Interviewer: The target is a DUF1801-containing protein from a mine drainage metagenome, possibly just one domain of it.

Target sequence: MAPRKSDGAPPKAAPDLEQVAEAMRETIRAVGPELRVEQKWGTPWYIGQDLVVAVGAFGHHVGVEFWRGTSLRDPSHLLEGTGKNLRHVKLRTVADATNPEMRALVREAIRLDLVEEKRVR

Starting minibinder sequence: MSLEEILERLERALKEILPEYSRSAVGYVAEKEARKAGGEEEALEKIEKVLRRIEPEDAEDVMEFIRSQ

Designer: All structures and binding outcomes here are computed predictions, with nothing measured experimentally.

Interviewer: What does E33Y do in the binder's second helix?

Designer: Predicted binding is about the same. Glu33 forms a salt bridge with the target's Arg121, whereas tyrosine lies against Val120 and Arg121 and hydrogen-bonds to the Val120 backbone. Hydrogen bonds from the binder's Tyr21 and Lys49 also disappear, so gains and losses may cancel. The starting design remains the baseline.

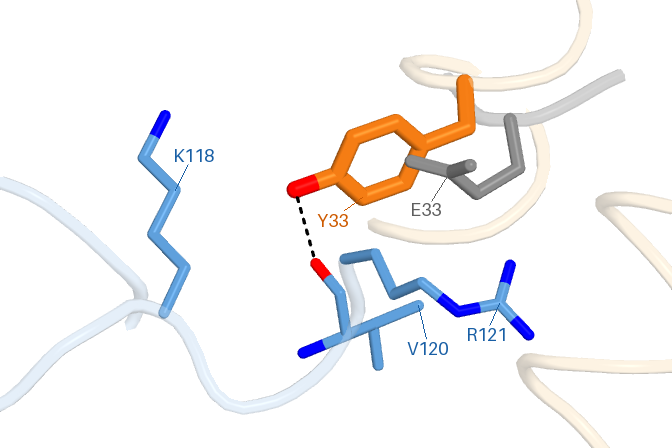
E33Y beside target Lys118, Val120 and Arg121, with the old side chain gray, the new one orange and target residues blue. Each close-up shows one of several predicted models, with close polar atoms joined by dashes; a bond that most other predictions lack is treated as absent in the text.

Interviewer: And E11K, in the first helix?

Designer: The predicted effect is positive, and Lys11 enters the baseline. Both glutamate and lysine rest against the target's Trp41, so the contacts don't explain the gain. Lysine's long, positively charged side chain can suit an aromatic ring, but that is only a possibility here.

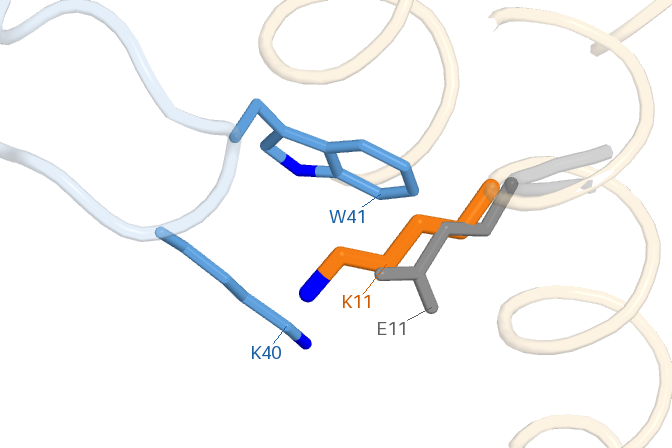
E11K with target Lys40 and Trp41.

Interviewer: What about L7F/G27V/R53Y/I54W together?

Designer: That variant is expected to be a much weaker binder. The binder shifts, and none of the new residues holds a steady contact. Gly27 loses its backbone hydrogen bond to the target's Trp41, positions 53 and 54 leave target Val120 and Trp67, and the first helix comes away from Trp41. Added bulk may be responsible, though no single substitution can be blamed.

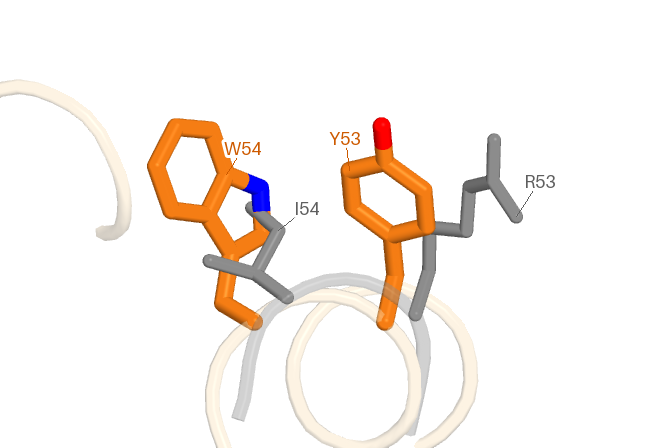
R53Y and I54W, with the old binder laid onto the new pose and no target residue near enough to draw.

Interviewer: How does L7D/Y21L/E31I/V50M fare?

Designer: By the model, it is far less likely to bind, and it has no reliable placement. In the baseline, Tyr21 sits among the target's Phe58, Gly63, Glu65 and His88, while Glu31 pairs with target Lys40 and hydrogen-bonds to Trp41. Leucine and isoleucine cannot supply those polar side-chain interactions, which may contribute.

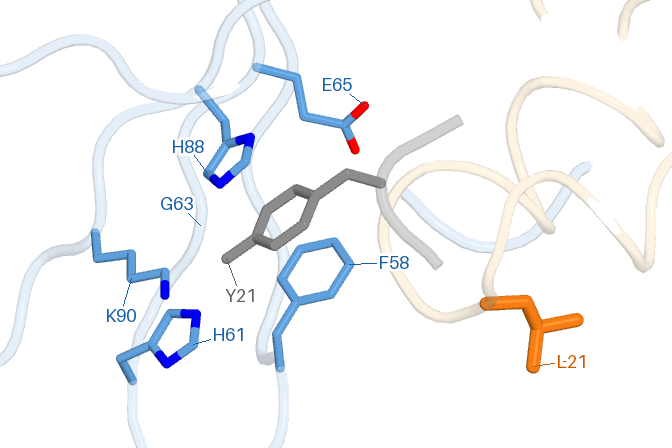
Y21L, with the variant laid onto the earlier pose, near target Phe58, His61, Glu65 and His88.

Interviewer: What happens with I54L, in the third helix?

Designer: The predicted effect is strongly positive, so Leu54 is carried forward. Isoleucine touches the target's Trp67. Leucine keeps that contact, reaches Asn85 and Val120, and forms a backbone-to-backbone hydrogen bond with target Lys84. The two are equal in size, but leucine branches farther from the backbone, which probably lets it settle better against this patch.

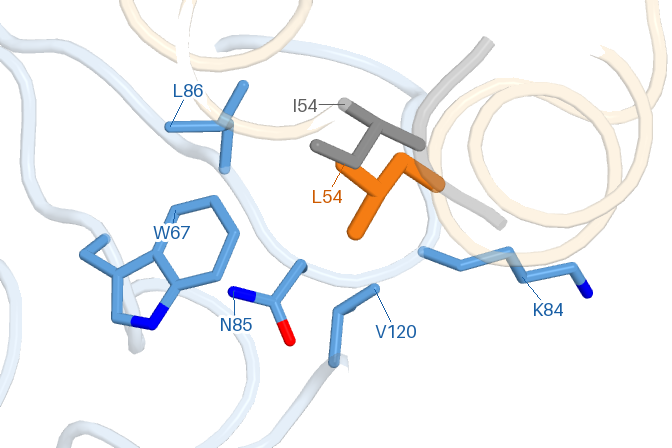
I54L among target Trp67, Lys84, Asn85, Leu86 and Val120.

Interviewer: And Y21L by itself, at the start of the second helix?

Designer: A weaker binder is expected. Tyrosine spans the target's Phe58, Gly63, Glu65, His88 and Lys90, while leucine retains only Gly63. In this setting the aromatic ring seems to cover the surface better, and Tyr21 stays.

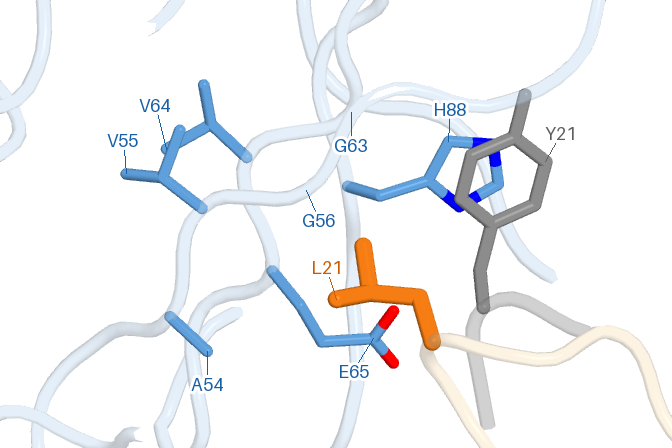
Y21L near target Gly63, Glu65 and His88.

Interviewer: What does E33Y do on the present baseline?

Designer: This time the variant is more likely to bind, by the model, and it becomes the baseline. Glu33 now only grazes the target's Val120 and Arg121. Tyrosine packs against both and hydrogen-bonds to the Val120 backbone, although the binder's Gly27 loses its bond to target Trp41. With no salt bridge left to sacrifice, the same substitution plausibly costs less.

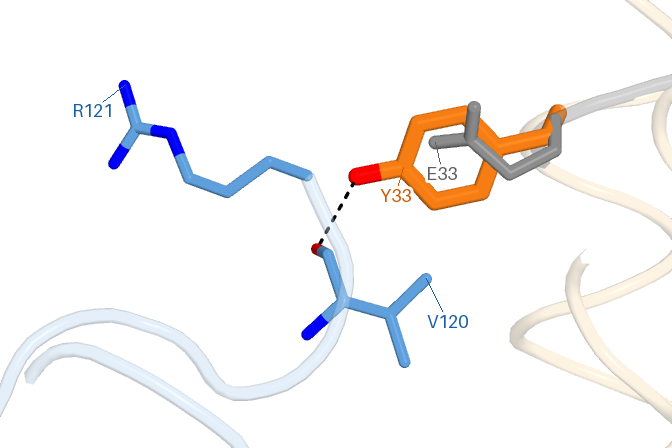
E33Y against target Val120 and Arg121.

Interviewer: What comes of G27A/Y28L/E31I/Y33L?

Designer: The predicted effect is very negative, with no dependable pose. The variant removes Tyr28, which lies on the target's Lys40 and Leu51, along with the side chains of Glu31 and Tyr33, both hydrogen-bonding residues. Aliphatic replacements may serve these partly polar surfaces poorly, but their individual effects are unknown.

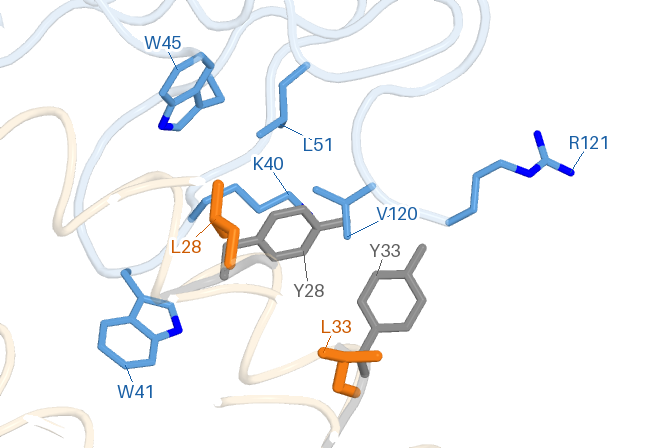
Y28L and Y33L, with the variant laid onto the earlier pose, near target Lys40, Leu51, Val120 and Arg121.

Interviewer: How does Y21L behave with Tyr33 in place?

Designer: It is again expected to bind more weakly. Leucine keeps the target's Phe58 and Glu65 and adds Ala54 and Gly63, but gives up His88. Farther away, the binder's Leu54 loses target Val120. Leucine finds partners here, so the cost may lie in how the whole binder sits. The baseline keeps tyrosine.

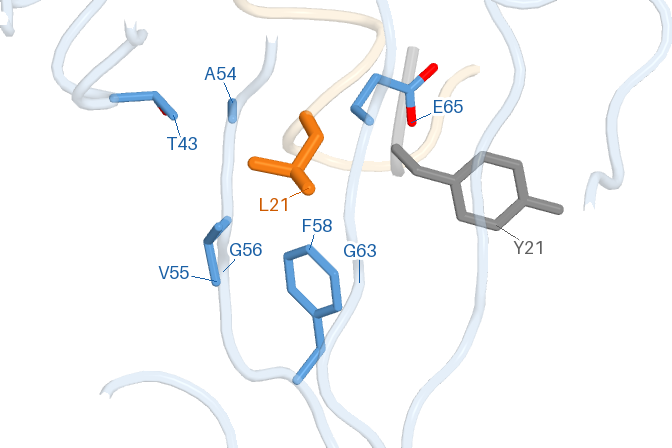
Y21L near target Ala54, Phe58, Gly63 and Glu65.

Interviewer: And R23W, a little farther along that helix?

Designer: The model makes this variant much less likely to bind. Arg23 only brushes the target's Trp41, and tryptophan packs against it. That looks like a useful aromatic contact, so the contacts leave the drop unexplained.

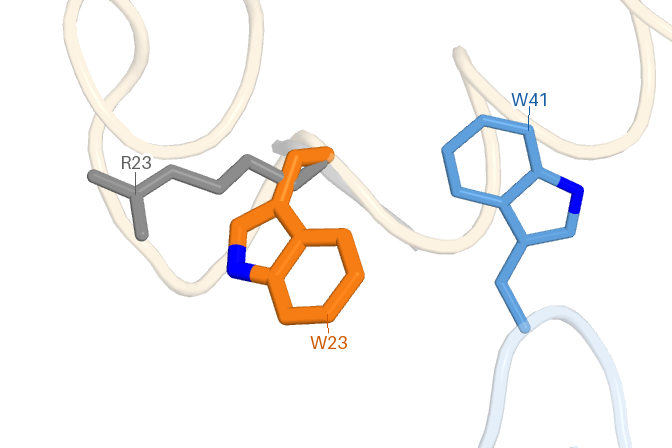
R23W beside target Trp41.

Interviewer: What about K49R, in the third helix?

Designer: The predicted effect is neutral, and the baseline stands. Neither residue holds on to the target, and the charge is preserved. The binder's Tyr21 gains a hydrogen bond to target His61 without evident benefit.

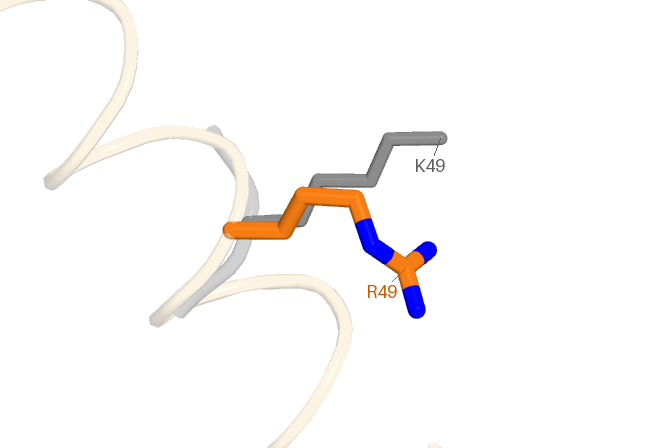
K49R, with no target residue close enough to show.

Interviewer: What follows from E55D, in the loop after that helix?

Designer: A far weaker binder is expected, with no convincing placement. Glu55 makes only glancing contact with the target's Gly83 and Leu86, which hardly accounts for it. The shorter aspartate might alter the loop next to the binder's Leu54, but that is conjecture.

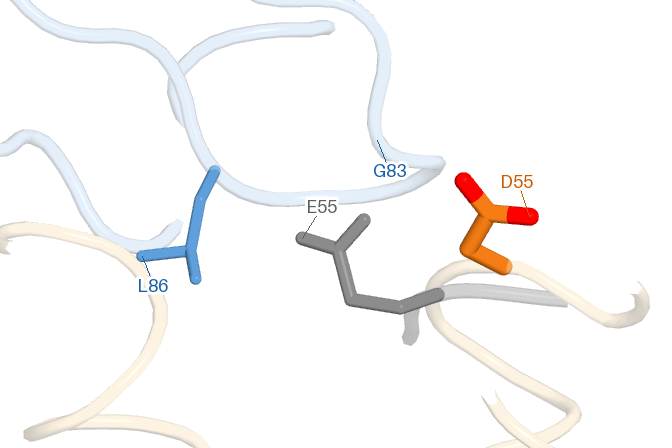
E55D, with the variant laid onto the earlier pose, near target Gly83 and Leu86.

Interviewer: And A25M, in the second helix?

Designer: Its predicted effect is sharply negative. Ala25 nestles against the target's Trp45, Trp67 and Leu86. Methionine keeps these and reaches Glu65, but the binder loses hydrogen bonds from Ser24 to target Trp45 and from Leu54 to target Lys84, even as Arg53 finds new partners. The longer side chain probably disturbs a close fit that alanine allows.

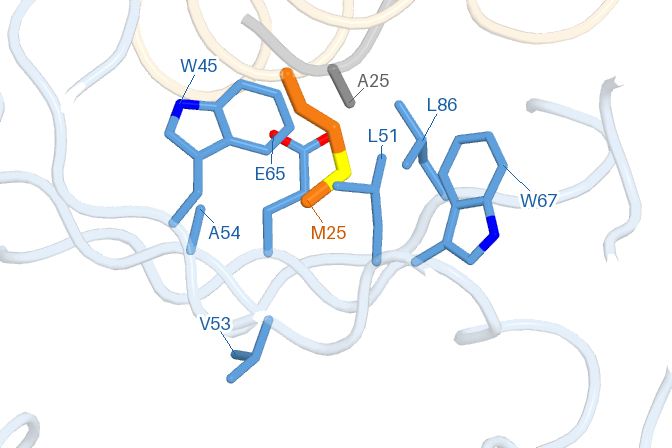
A25M among target Trp45, Glu65, Trp67 and Leu86.

Interviewer: How does Y21T/S24H/Y28E/Y33W turn out?

Designer: Binding is far less likely by the model, which cannot place it with confidence. The variant replaces the tyrosines that cover the target's Phe58, Leu51 and Val120, and the serine that hydrogen-bonds to target Trp45. Much of the second helix's binding face changes at once, so the causes cannot be separated.

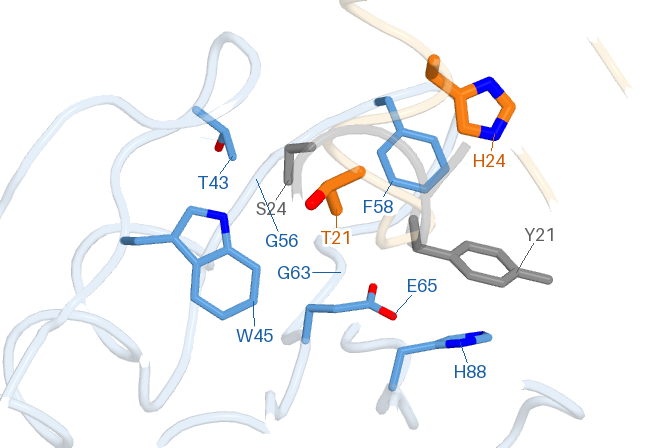
Y21T and S24H near target Thr43, Trp45, Phe58, Glu65 and His88.

Interviewer: And E20D/G27F/Y28M/L54I?

Designer: This is also expected to be a much weaker binder, without a trustworthy pose. It shortens Glu20, which touches the target's Phe58, puts a ring at Gly27 beside target Trp41, and removes the Tyr28 ring. It also reverses the favorable I54L, a likely contributor, though the other substitutions could matter as much.

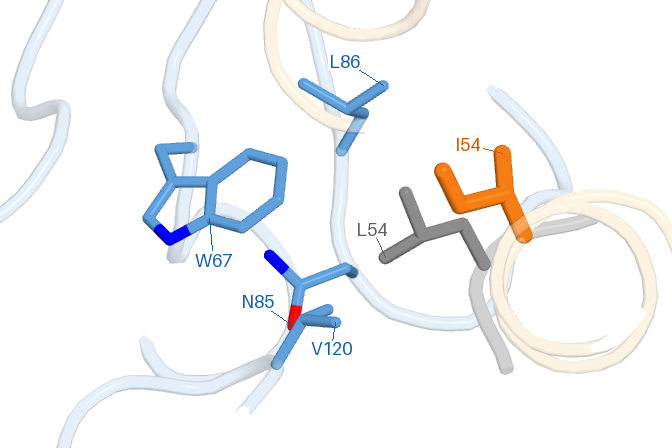
L54I, with the variant laid onto the earlier pose, near target Trp67, Asn85, Leu86 and Val120.

Interviewer: What does K46R do in the third helix?

Designer: Predicted binding is essentially unchanged. Neither side chain engages the target steadily, and both are positive. The bond between binder Tyr21 and target His61 appears again, and Lys46 stays in the baseline.

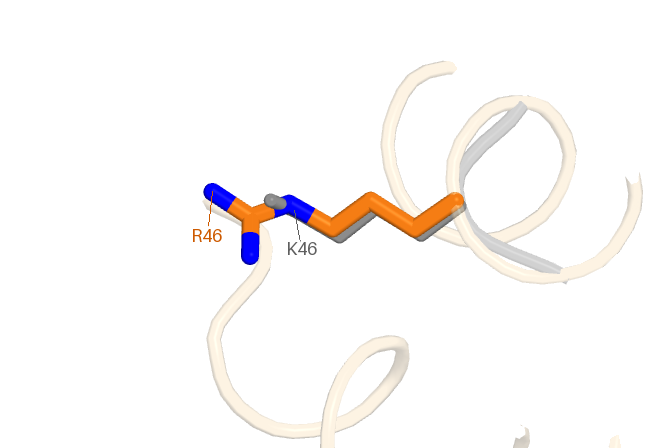
K46R, with no target residue within drawing range.

Interviewer: And E16K, in the first helix?

Designer: The model sees no real difference, so it is not adopted. The charge reverses, but position 16 has no lasting target contact either way, which probably explains the tolerance.

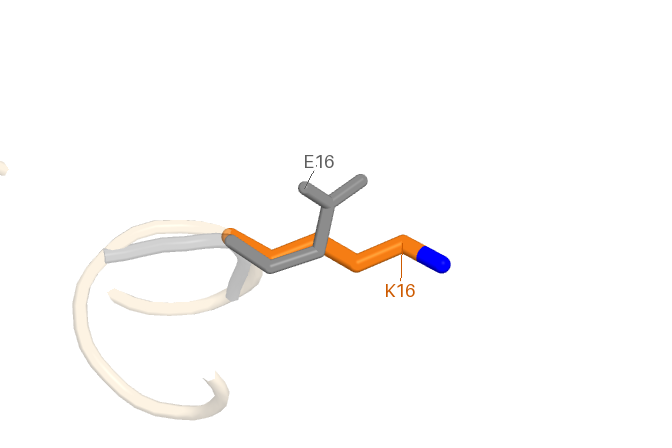
E16K, with no target residue near enough to appear.

Interviewer: What about K11R/S22F/E31Q/L54F?

Designer: The predicted effect is heavily negative. Arg11 still touches the target's Trp41, and Phe22 rests more fully on target Leu86 than serine does. However, Gln31 lacks glutamate's hydrogen bond to Trp41, and Phe54 loses leucine's contact with target Val120 and its backbone bond to Lys84. Those losses may outweigh the new packing, though no substitution is isolated.

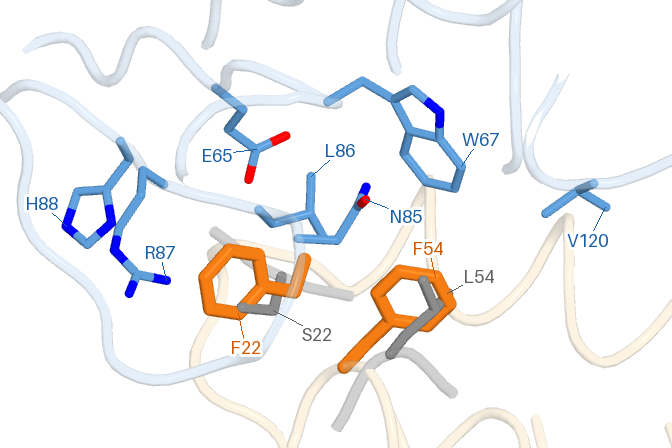
L54F and S22F near target Trp67, Asn85, Leu86 and Val120.

Interviewer: And Y21L/R23W/E48K/D58K?

Designer: This variant is expected to be a stronger binder, and it becomes the baseline. Leu21 leaves the target's His88 but lies against Thr43, Ala54, Val55, Phe58 and Glu65, with a backbone hydrogen bond to Glu65. The binder's Pro19 takes up His88, and Glu20 bonds to target His61. Trp23 packs on target Trp41, Lys58 skims target Thr82, and Lys48 has no steady partner.

Y21L and R23W are each predicted to hurt alone, so the combination seems to matter. The binder may seat differently, or the added positive charge may help, but no one substitution earns the credit.

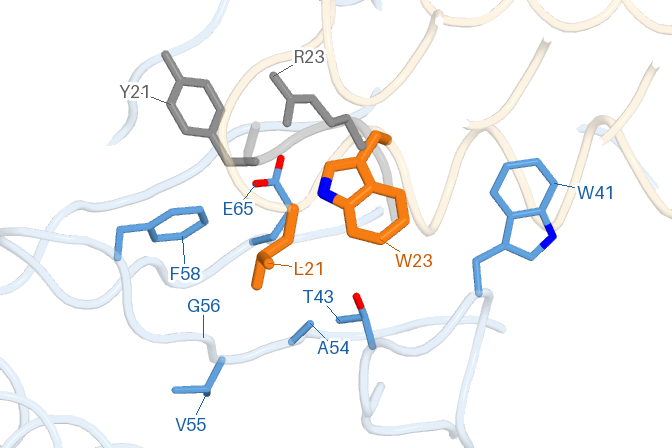
Y21L and R23W with target Trp41, Thr43, Ala54, Val55, Phe58 and Glu65.

Interviewer: Which design is best overall?

Designer: That last variant, carrying E11K/Y21L/R23W/E33Y/E48K/I54L/D58K. It is predicted to bind far better than the starting design, and its modelled interface is confident.

Final sequence: MSLEEILERLKRALKEILPELSWSAVGYVAEKYARKAGGEEEALEKIKKVLRRLEPEKAEDVMEFIRSQ

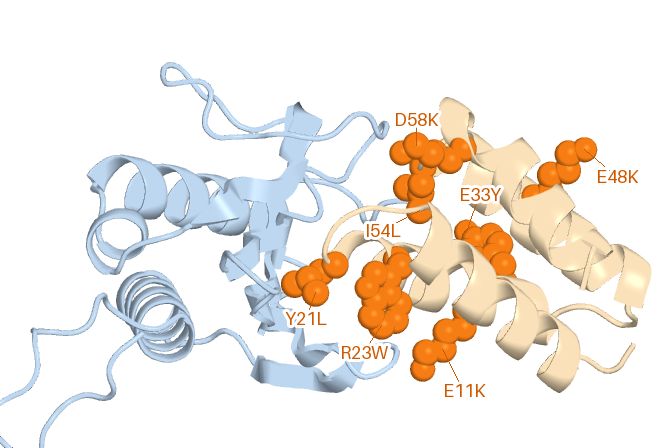
The final complex, with the target pale blue, the binder pale orange and side chains that differ from the start as orange spheres.

Interviewer: What does this target want from a binder?

Designer: The predictions favor a second helix lying close against the target's tryptophans. The binder's small Ala25 fits against Trp45, Trp67 and Leu86, and Ser24 hydrogen-bonds to Trp45. Target Trp41 is covered by the binder's Leu10, Lys11, Leu14 and Trp23, with a hydrogen bond from Glu31, while binder Tyr28 lies across target Lys40 and Leu51.

Around the target's Trp67 and Val120, they favor leucine at binder position 54, supported by Val29. Tyrosine at 33 adds packing and a bond to the target's backbone, with a benefit that appears once Leu54 is present. Near target Phe58, position 21 favors tyrosine when changed alone, and leucine only together with Trp23, Lys48 and Lys58.

They argue against methionine at 25, aspartate at 55, tryptophan at 23 on its own, and replacing several of the second helix's contact residues at once. Large rings at 54 and larger residues at 27 appear only in poorly faring combinations, so those warnings are less certain. The substitutions at 16, 46 and 49, which lack steady target contacts, make little predicted difference.